The target is the death domain-containing protein CRADD-like from Haliotis, possibly just one domain of it: MSSDGAGASEDTGSHSQEQEEACFPAWFRRSVPENRQRQKLTQKSLMMLVPFIGGNWEFVAMELDITAAQVEKFKKANPGSPDSQMMNVFLKWLQARGSEATLEAFVRVLWKCNNLCTVDWDGIEKILINGNNMD

The starting binder is a 118-residue nanobody: QVKLEESGGGLVQAGGSLRLSCAASGRTSSISLMGWFRQTPGKERELVAAINTRNGNTHYADSVKGRFTISRDNAKSTVYLQMNSLKPEDTAVYYCAALTRYDTDAYWGPGTQVTVSS

The site includes the target's helical residues Phe59, Met62 and Glu63, its Asp65–Thr67 loop, and Ala22, Cys23, Lys112 and Leu116. The nanobody meets it with framework residues and all three binding loops, CDR1 to CDR3. Numbering is sequential along each chain and follows no antibody scheme. All structures and binding effects here are computed, not measured.

## Candidate 1: position 105

True or false: p.Asp105Gln, in CDR3, is predicted to outperform the starting design in binding. True, and it becomes the working design.

Asp105 only grazes target Lys112, whereas glutamine also brushes Asn115. Binder Trp108 now rests against Asn115 and hydrogen-bonds to its backbone, so the benefit may be indirect.

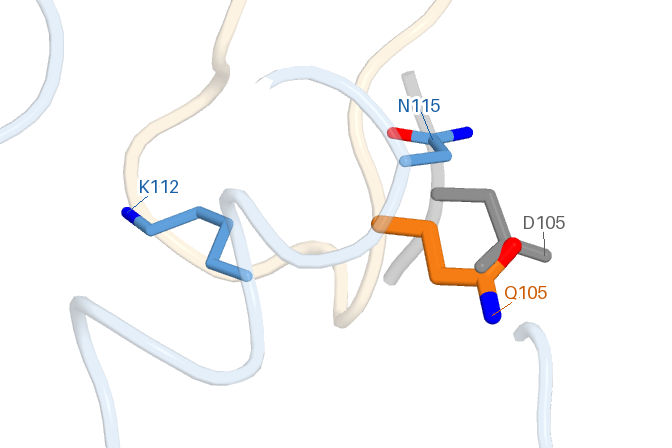
Mutation p.Asp105Gln, with the old side chain gray, the new one orange, and target Lys112 and Asn115 blue. In every panel, a dashed line is a polar contact in that particular model; the text follows the consensus of the predictions, so the two can differ.

## Candidate 2: position 58

What verdict describes the predicted binding consequence of p.Thr58Ile, in CDR2? Improvement, so the mutation is kept.

Both side chains merely skim target Met62 and Ala68, but the binder's neighboring Asn57 gains contact with target Thr67. Replacing a hydroxyl with hydrocarbon may subtly reposition the loop.

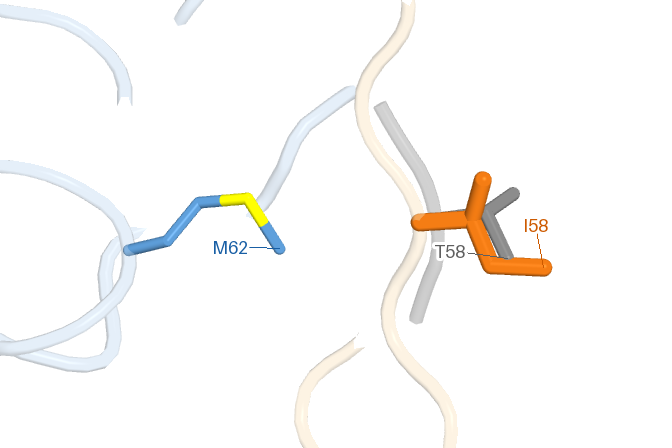
Mutation p.Thr58Ile beside target Met62.

## Candidate 3: positions 57 and 104

Do p.Asn57Asp in CDR2 and p.Thr104Ser in CDR3 undermine the working design's predicted binding? No, they build on it, and both carry forward.

Like asparagine, Asp57 lies against target Thr67 and hydrogen-bonds to the Ala68 backbone. It gives up a backbone bond to target Ile66 but fits closer to Ala68. Ser104 retains threonine's contacts with target Ala22 and Cys23, while binder Leu99 leaves target Leu116. These shifts do not clearly explain the gain, and neither mutation can be credited alone.

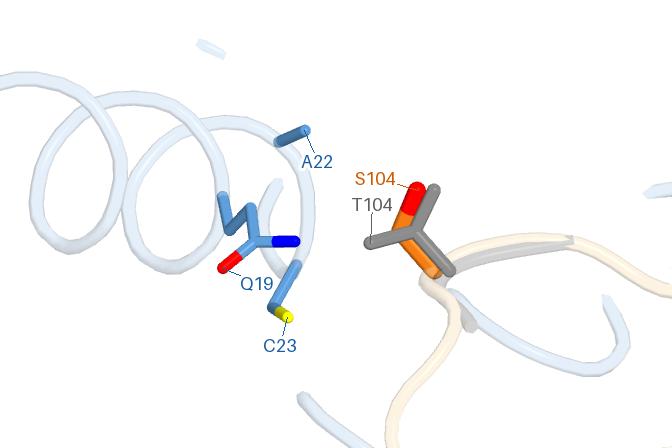
Mutation p.Thr104Ser beside target Gln19, Ala22 and Cys23.

## Candidate 4: positions 50 and 102

True or false: p.Ala50Leu with p.Tyr102Phe would favor binding. False; the pair is predicted to disfavor it strongly and is discarded.

In CDR2, Leu50 meets target Phe59 and Met62 as alanine did. However, binder Leu47 loses contact with target Phe59, binder Asn52 with target Asp65, and binder Asp57 with target Thr67. In CDR3, Phe102 lacks tyrosine's faint touch on target Cys23. Crowding at position 50 is a plausible cause, though not an isolated one.

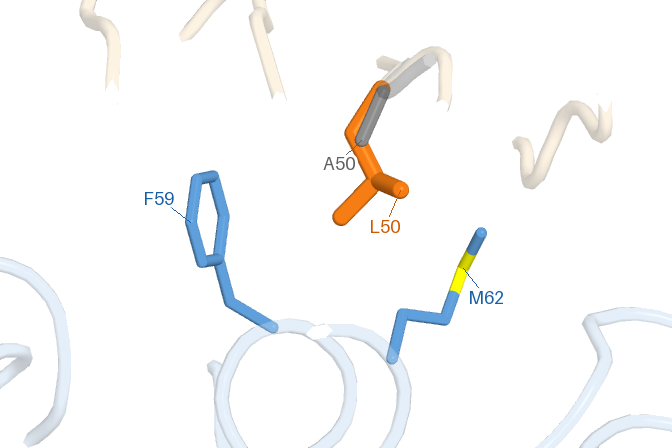
Mutation p.Ala50Leu beside target Phe59 and Met62.

## Candidate 5: positions 99 and 106

How does predicted affinity change with p.Leu99Asn and p.Ala106Asn, both in CDR3? It falls, so the working design stands.

Leu99 lies against target Phe59, Glu63 and Lys112; asparagine loses Phe59 and hydrogen-bonds to Glu63. Asn106 keeps alanine's contact with target Leu116 and bonds to the Lys112 backbone. Meanwhile, binder Ser32 loses its bond to Glu63, and Trp108 its packing against target Asn115. New hydrogen bonds may not repay the cost of shedding water and losing hydrophobic contact.

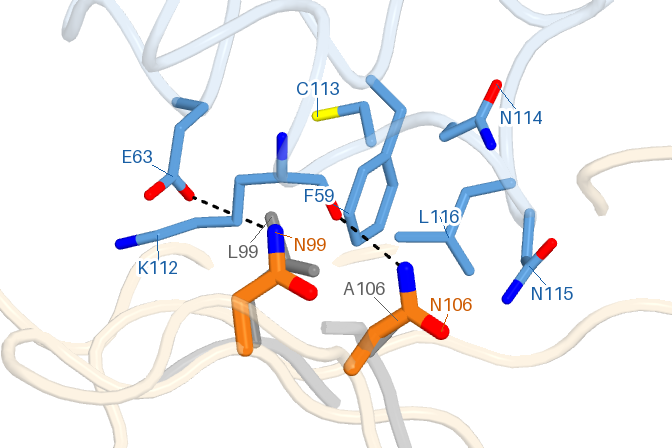
Mutations p.Leu99Asn and p.Ala106Asn near target Phe59, Glu63, Lys112 and Leu116.

## Candidate 6: position 33

If p.Leu33Phe were the only difference from the working design, would predicted binding stay the same? No, it would drop sharply, so leucine stays.

Either CDR1 side chain contacts target Phe59, Met62 and Glu63. With the ring, binder Leu99 regains target Leu116, but binder Phe37 leaves Phe59, and binder Ser32 and Asn52 lose their hydrogen bonds to the target. The rigid bulk probably disturbs a close fit.

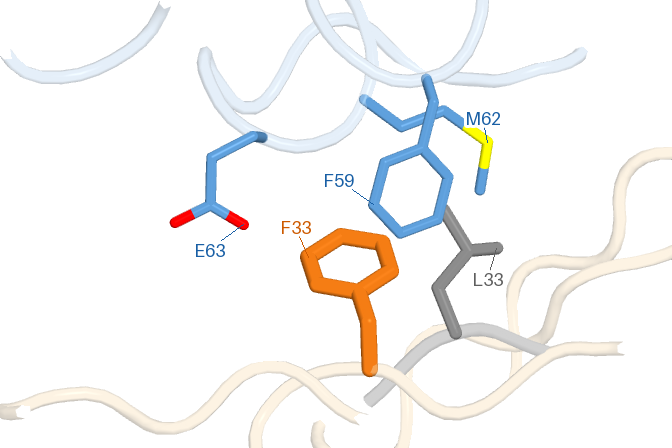
Mutation p.Leu33Phe beside target Phe59, Met62 and Glu63.

## Candidate 7: positions 33 and 99

True or false: p.Leu33Ala with p.Leu99Arg would outperform the working design. False; it is predicted to bind far less well and is dropped.

Both leucines cover target Phe59 and Glu63 in the working design. The variant cannot be placed reliably, so its contacts are unknown. Shrinking one leucine and giving the other position a charge may strip away the hydrophobic cover.

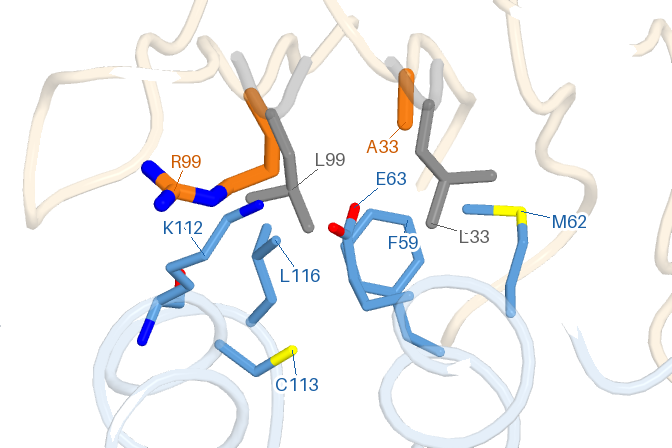
Mutations p.Leu33Ala and p.Leu99Arg with target Phe59, Met62, Glu63 and Lys112.

## Candidate 8: position 57

What does p.Asp57Met mean for predicted binding? Decline, so aspartate remains.

Methionine lies along target Asp65, Ile66 and Thr67 but forfeits aspartate's contact and backbone hydrogen bond with Ala68. This stretch seems to prefer a short polar partner to a long greasy one.

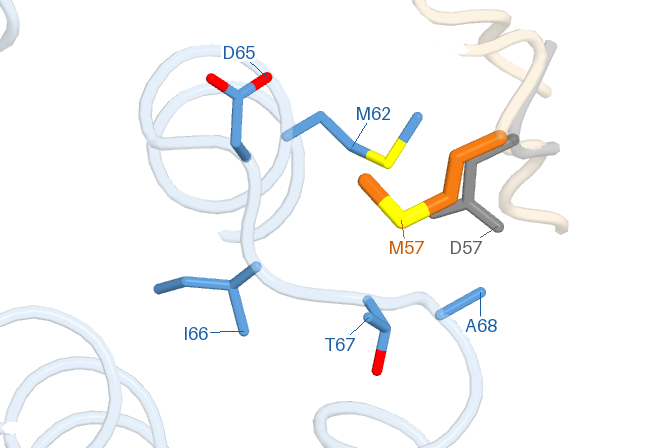
Mutation p.Asp57Met beside target Asp65, Ile66, Thr67 and Ala68.

## Candidate 9: positions 50 and 57

Do p.Ala50Lys and p.Asp57Ser undermine what the working design does well? Yes, severely, in the prediction, and neither is kept.

No trustworthy bound arrangement emerges. Lysine would bring length and charge where alanine meets target Phe59 and Met62, and serine may fall short of aspartate's partners, target Thr67 and Ala68. Either could contribute.

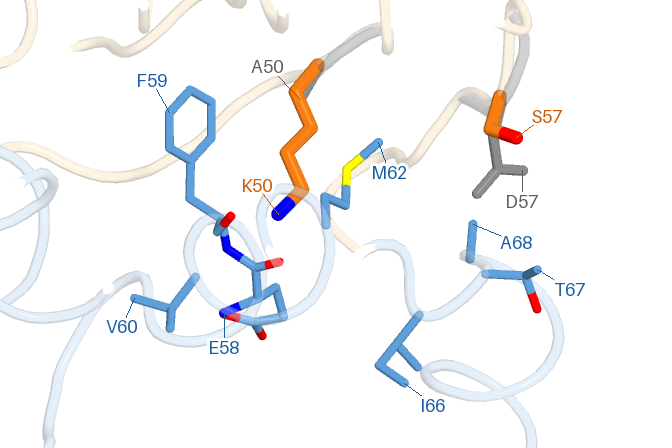
Mutations p.Ala50Lys and p.Asp57Ser, laid onto the earlier design's pose, near target Phe59, Met62, Thr67 and Ala68.

## Candidate 10: position 35

True or false: p.Gly35Leu, in CDR1, would favor binding. False; modelled binding is much weaker, and glycine stays.

Glycine scarcely reaches target Phe59, while leucine presses against it. Binder Leu99 regains target Leu116, but framework Phe37 and Trp108 lose their packing against target Asn56 and Asn115, respectively. The added side chain may take up room that the target needs.

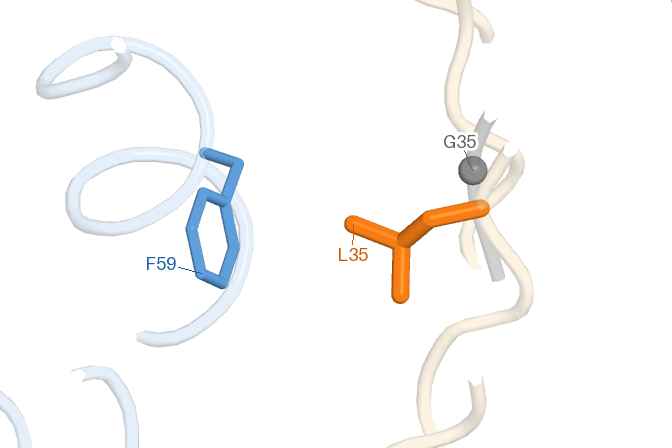
Mutation p.Gly35Leu beside target Phe59.

## Candidate 11: position 97

What happens to predicted affinity with p.Ala97Tyr, in CDR3? It falls steeply, so alanine is retained.

Alanine sits just within reach of target Leu116. With tyrosine, the complex is too uncertain to read contacts from, but a large ring may simply not fit.

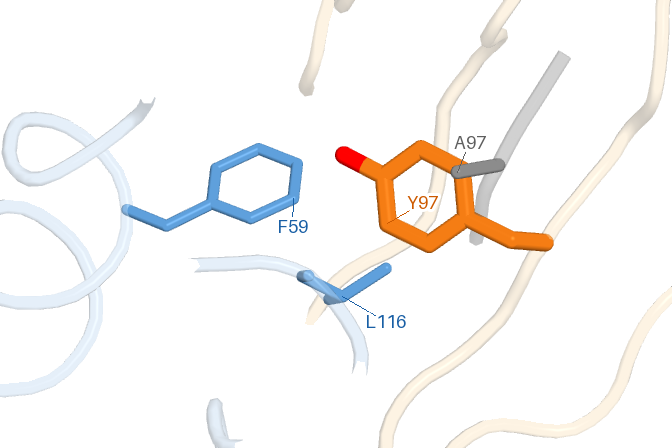
Mutation p.Ala97Tyr with target Phe59 and Leu116.

## Candidate 12: positions 54 and 57

If p.Arg54Leu and p.Asp57Tyr were the only differences, would predicted binding remain the same? No, it would decrease greatly, and both are set aside.

In CDR2, Arg54 forms a salt bridge with target Asp65, whereas leucine finds no lasting partner. Tyr57 keeps target Thr67 but loses Ala68. Binder Ser32 also loses its bond to target Glu63, though Leu99 regains target Leu116. The lost polar links probably matter, but their shares cannot be separated.

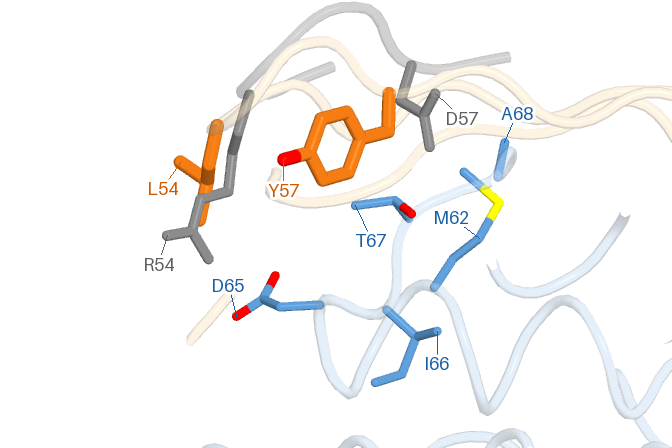
Mutations p.Arg54Leu and p.Asp57Tyr near target Asp65, Thr67 and Ala68.

## Candidate 13: position 104

True or false: p.Ser104Tyr would outperform the working design in binding. False; the two are predicted to roughly tie, and serine stays.

Both side chains rest on target Ala22 and Cys23, suggesting a spot that accommodates bulk without rewarding it.

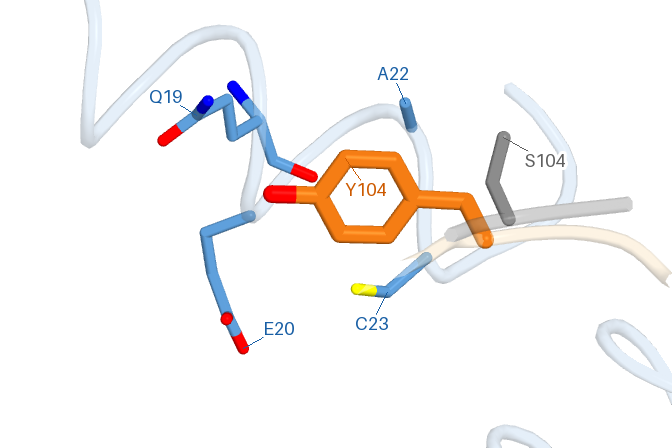
Mutation p.Ser104Tyr beside target Gln19, Glu20, Ala22 and Cys23.

## Candidate 14: position 32

Which word sums up the predicted binding effect of p.Ser32Lys, in CDR1? None, or nearly so, and the working design is unchanged.

Serine hydrogen-bonds to target Glu63. Lysine bonds to that residue's backbone and forms salt bridges with Glu63 and Asp65. Binder Leu99 and Arg101 gain contacts with target Leu116 and Lys112, respectively, but binder Asn52 loses its bond to Asp65. That loss, plus the cost of restraining lysine, may offset the gains.

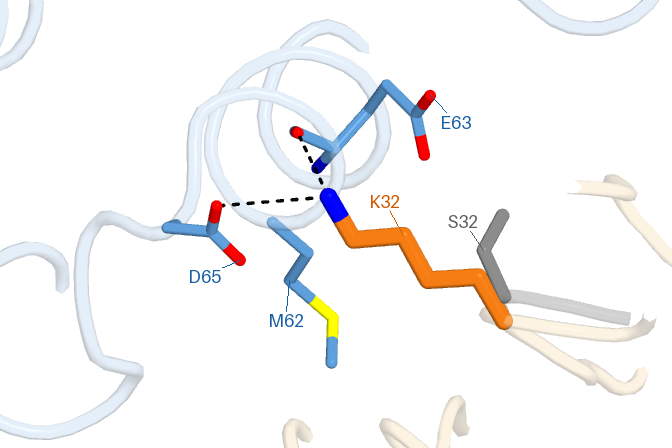
Mutation p.Ser32Lys beside target Met62, Glu63 and Asp65.

## Candidate 15: positions 50 and 102

Do p.Ala50Gly and p.Tyr102Asp undermine predicted binding? No, the variant keeps pace, though it is not adopted.

Glycine loosens alanine's contact with target Phe59 and Met62, while Asp102, like tyrosine, only grazes target Cys23. Binder Leu99 reaches target Leu116, and binder Arg101 gains a backbone hydrogen bond with target Lys112. Position 50 appears to tolerate shrinking better than growing, although it is never changed alone.

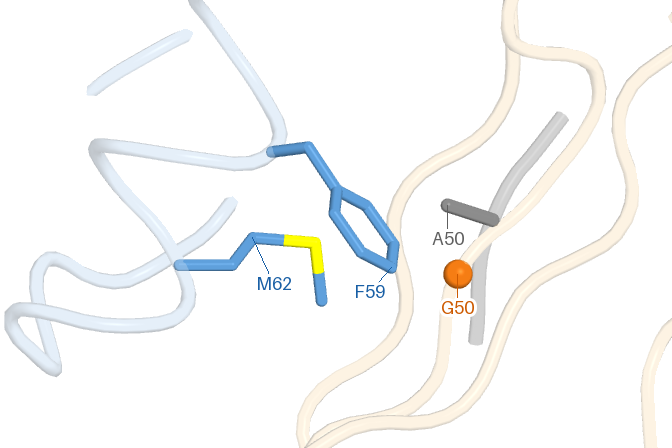
Mutation p.Ala50Gly beside target Phe59 and Met62.

## What this target asks of a binder

The best design is candidate 3, carrying p.Asn57Asp, p.Thr58Ile, p.Thr104Ser and p.Asp105Gln. It has a confidently modelled interface and is predicted to bind far better than the start.

Its sequence is: QVKLEESGGGLVQAGGSLRLSCAASGRTSSISLMGWFRQTPGKERELVAAINTRNGDIHYADSVKGRFTISRDNAKSTVYLQMNSLKPEDTAVYYCAALTRYDSQAYWGPGTQVTVSS

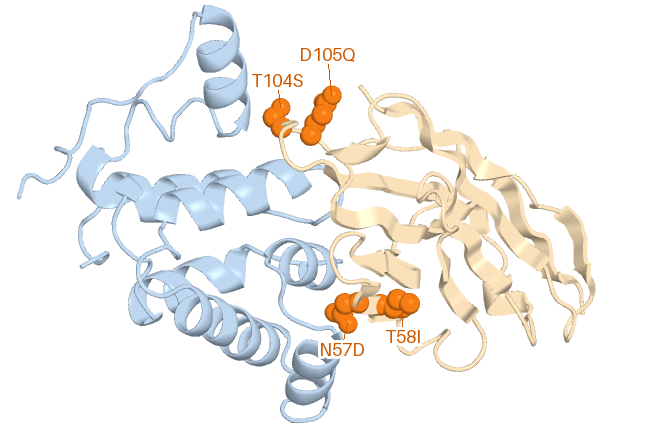
The final complex, with the target pale blue, the binder pale orange, and side chains that differ from the start as orange spheres.

The predictions favor a close hydrophobic fit around target Phe59 and Met62, supplied by binder Leu33, Phe37, Leu47, Ala50 and Leu99, with binder Ala106 and Trp108 covering target Leu116. Beside this core, they favor polar partners for the target's Asp65–Ala68 stretch: a hydrogen-bonding Asn52, a positive Arg54 and a short acceptor such as Asp57. Binder Ile58 and Gln105 help despite little direct contact, while positions 32 and 104, and perhaps 102, allow some variety.

The predictions argue for keeping binder positions 35 and 97 small, and probably 50 too. They disfavor phenylalanine at 33, methionine at 57 and, judging only from paired mutations, polar or charged residues at 99. Judge any added contact by what its neighbors lose.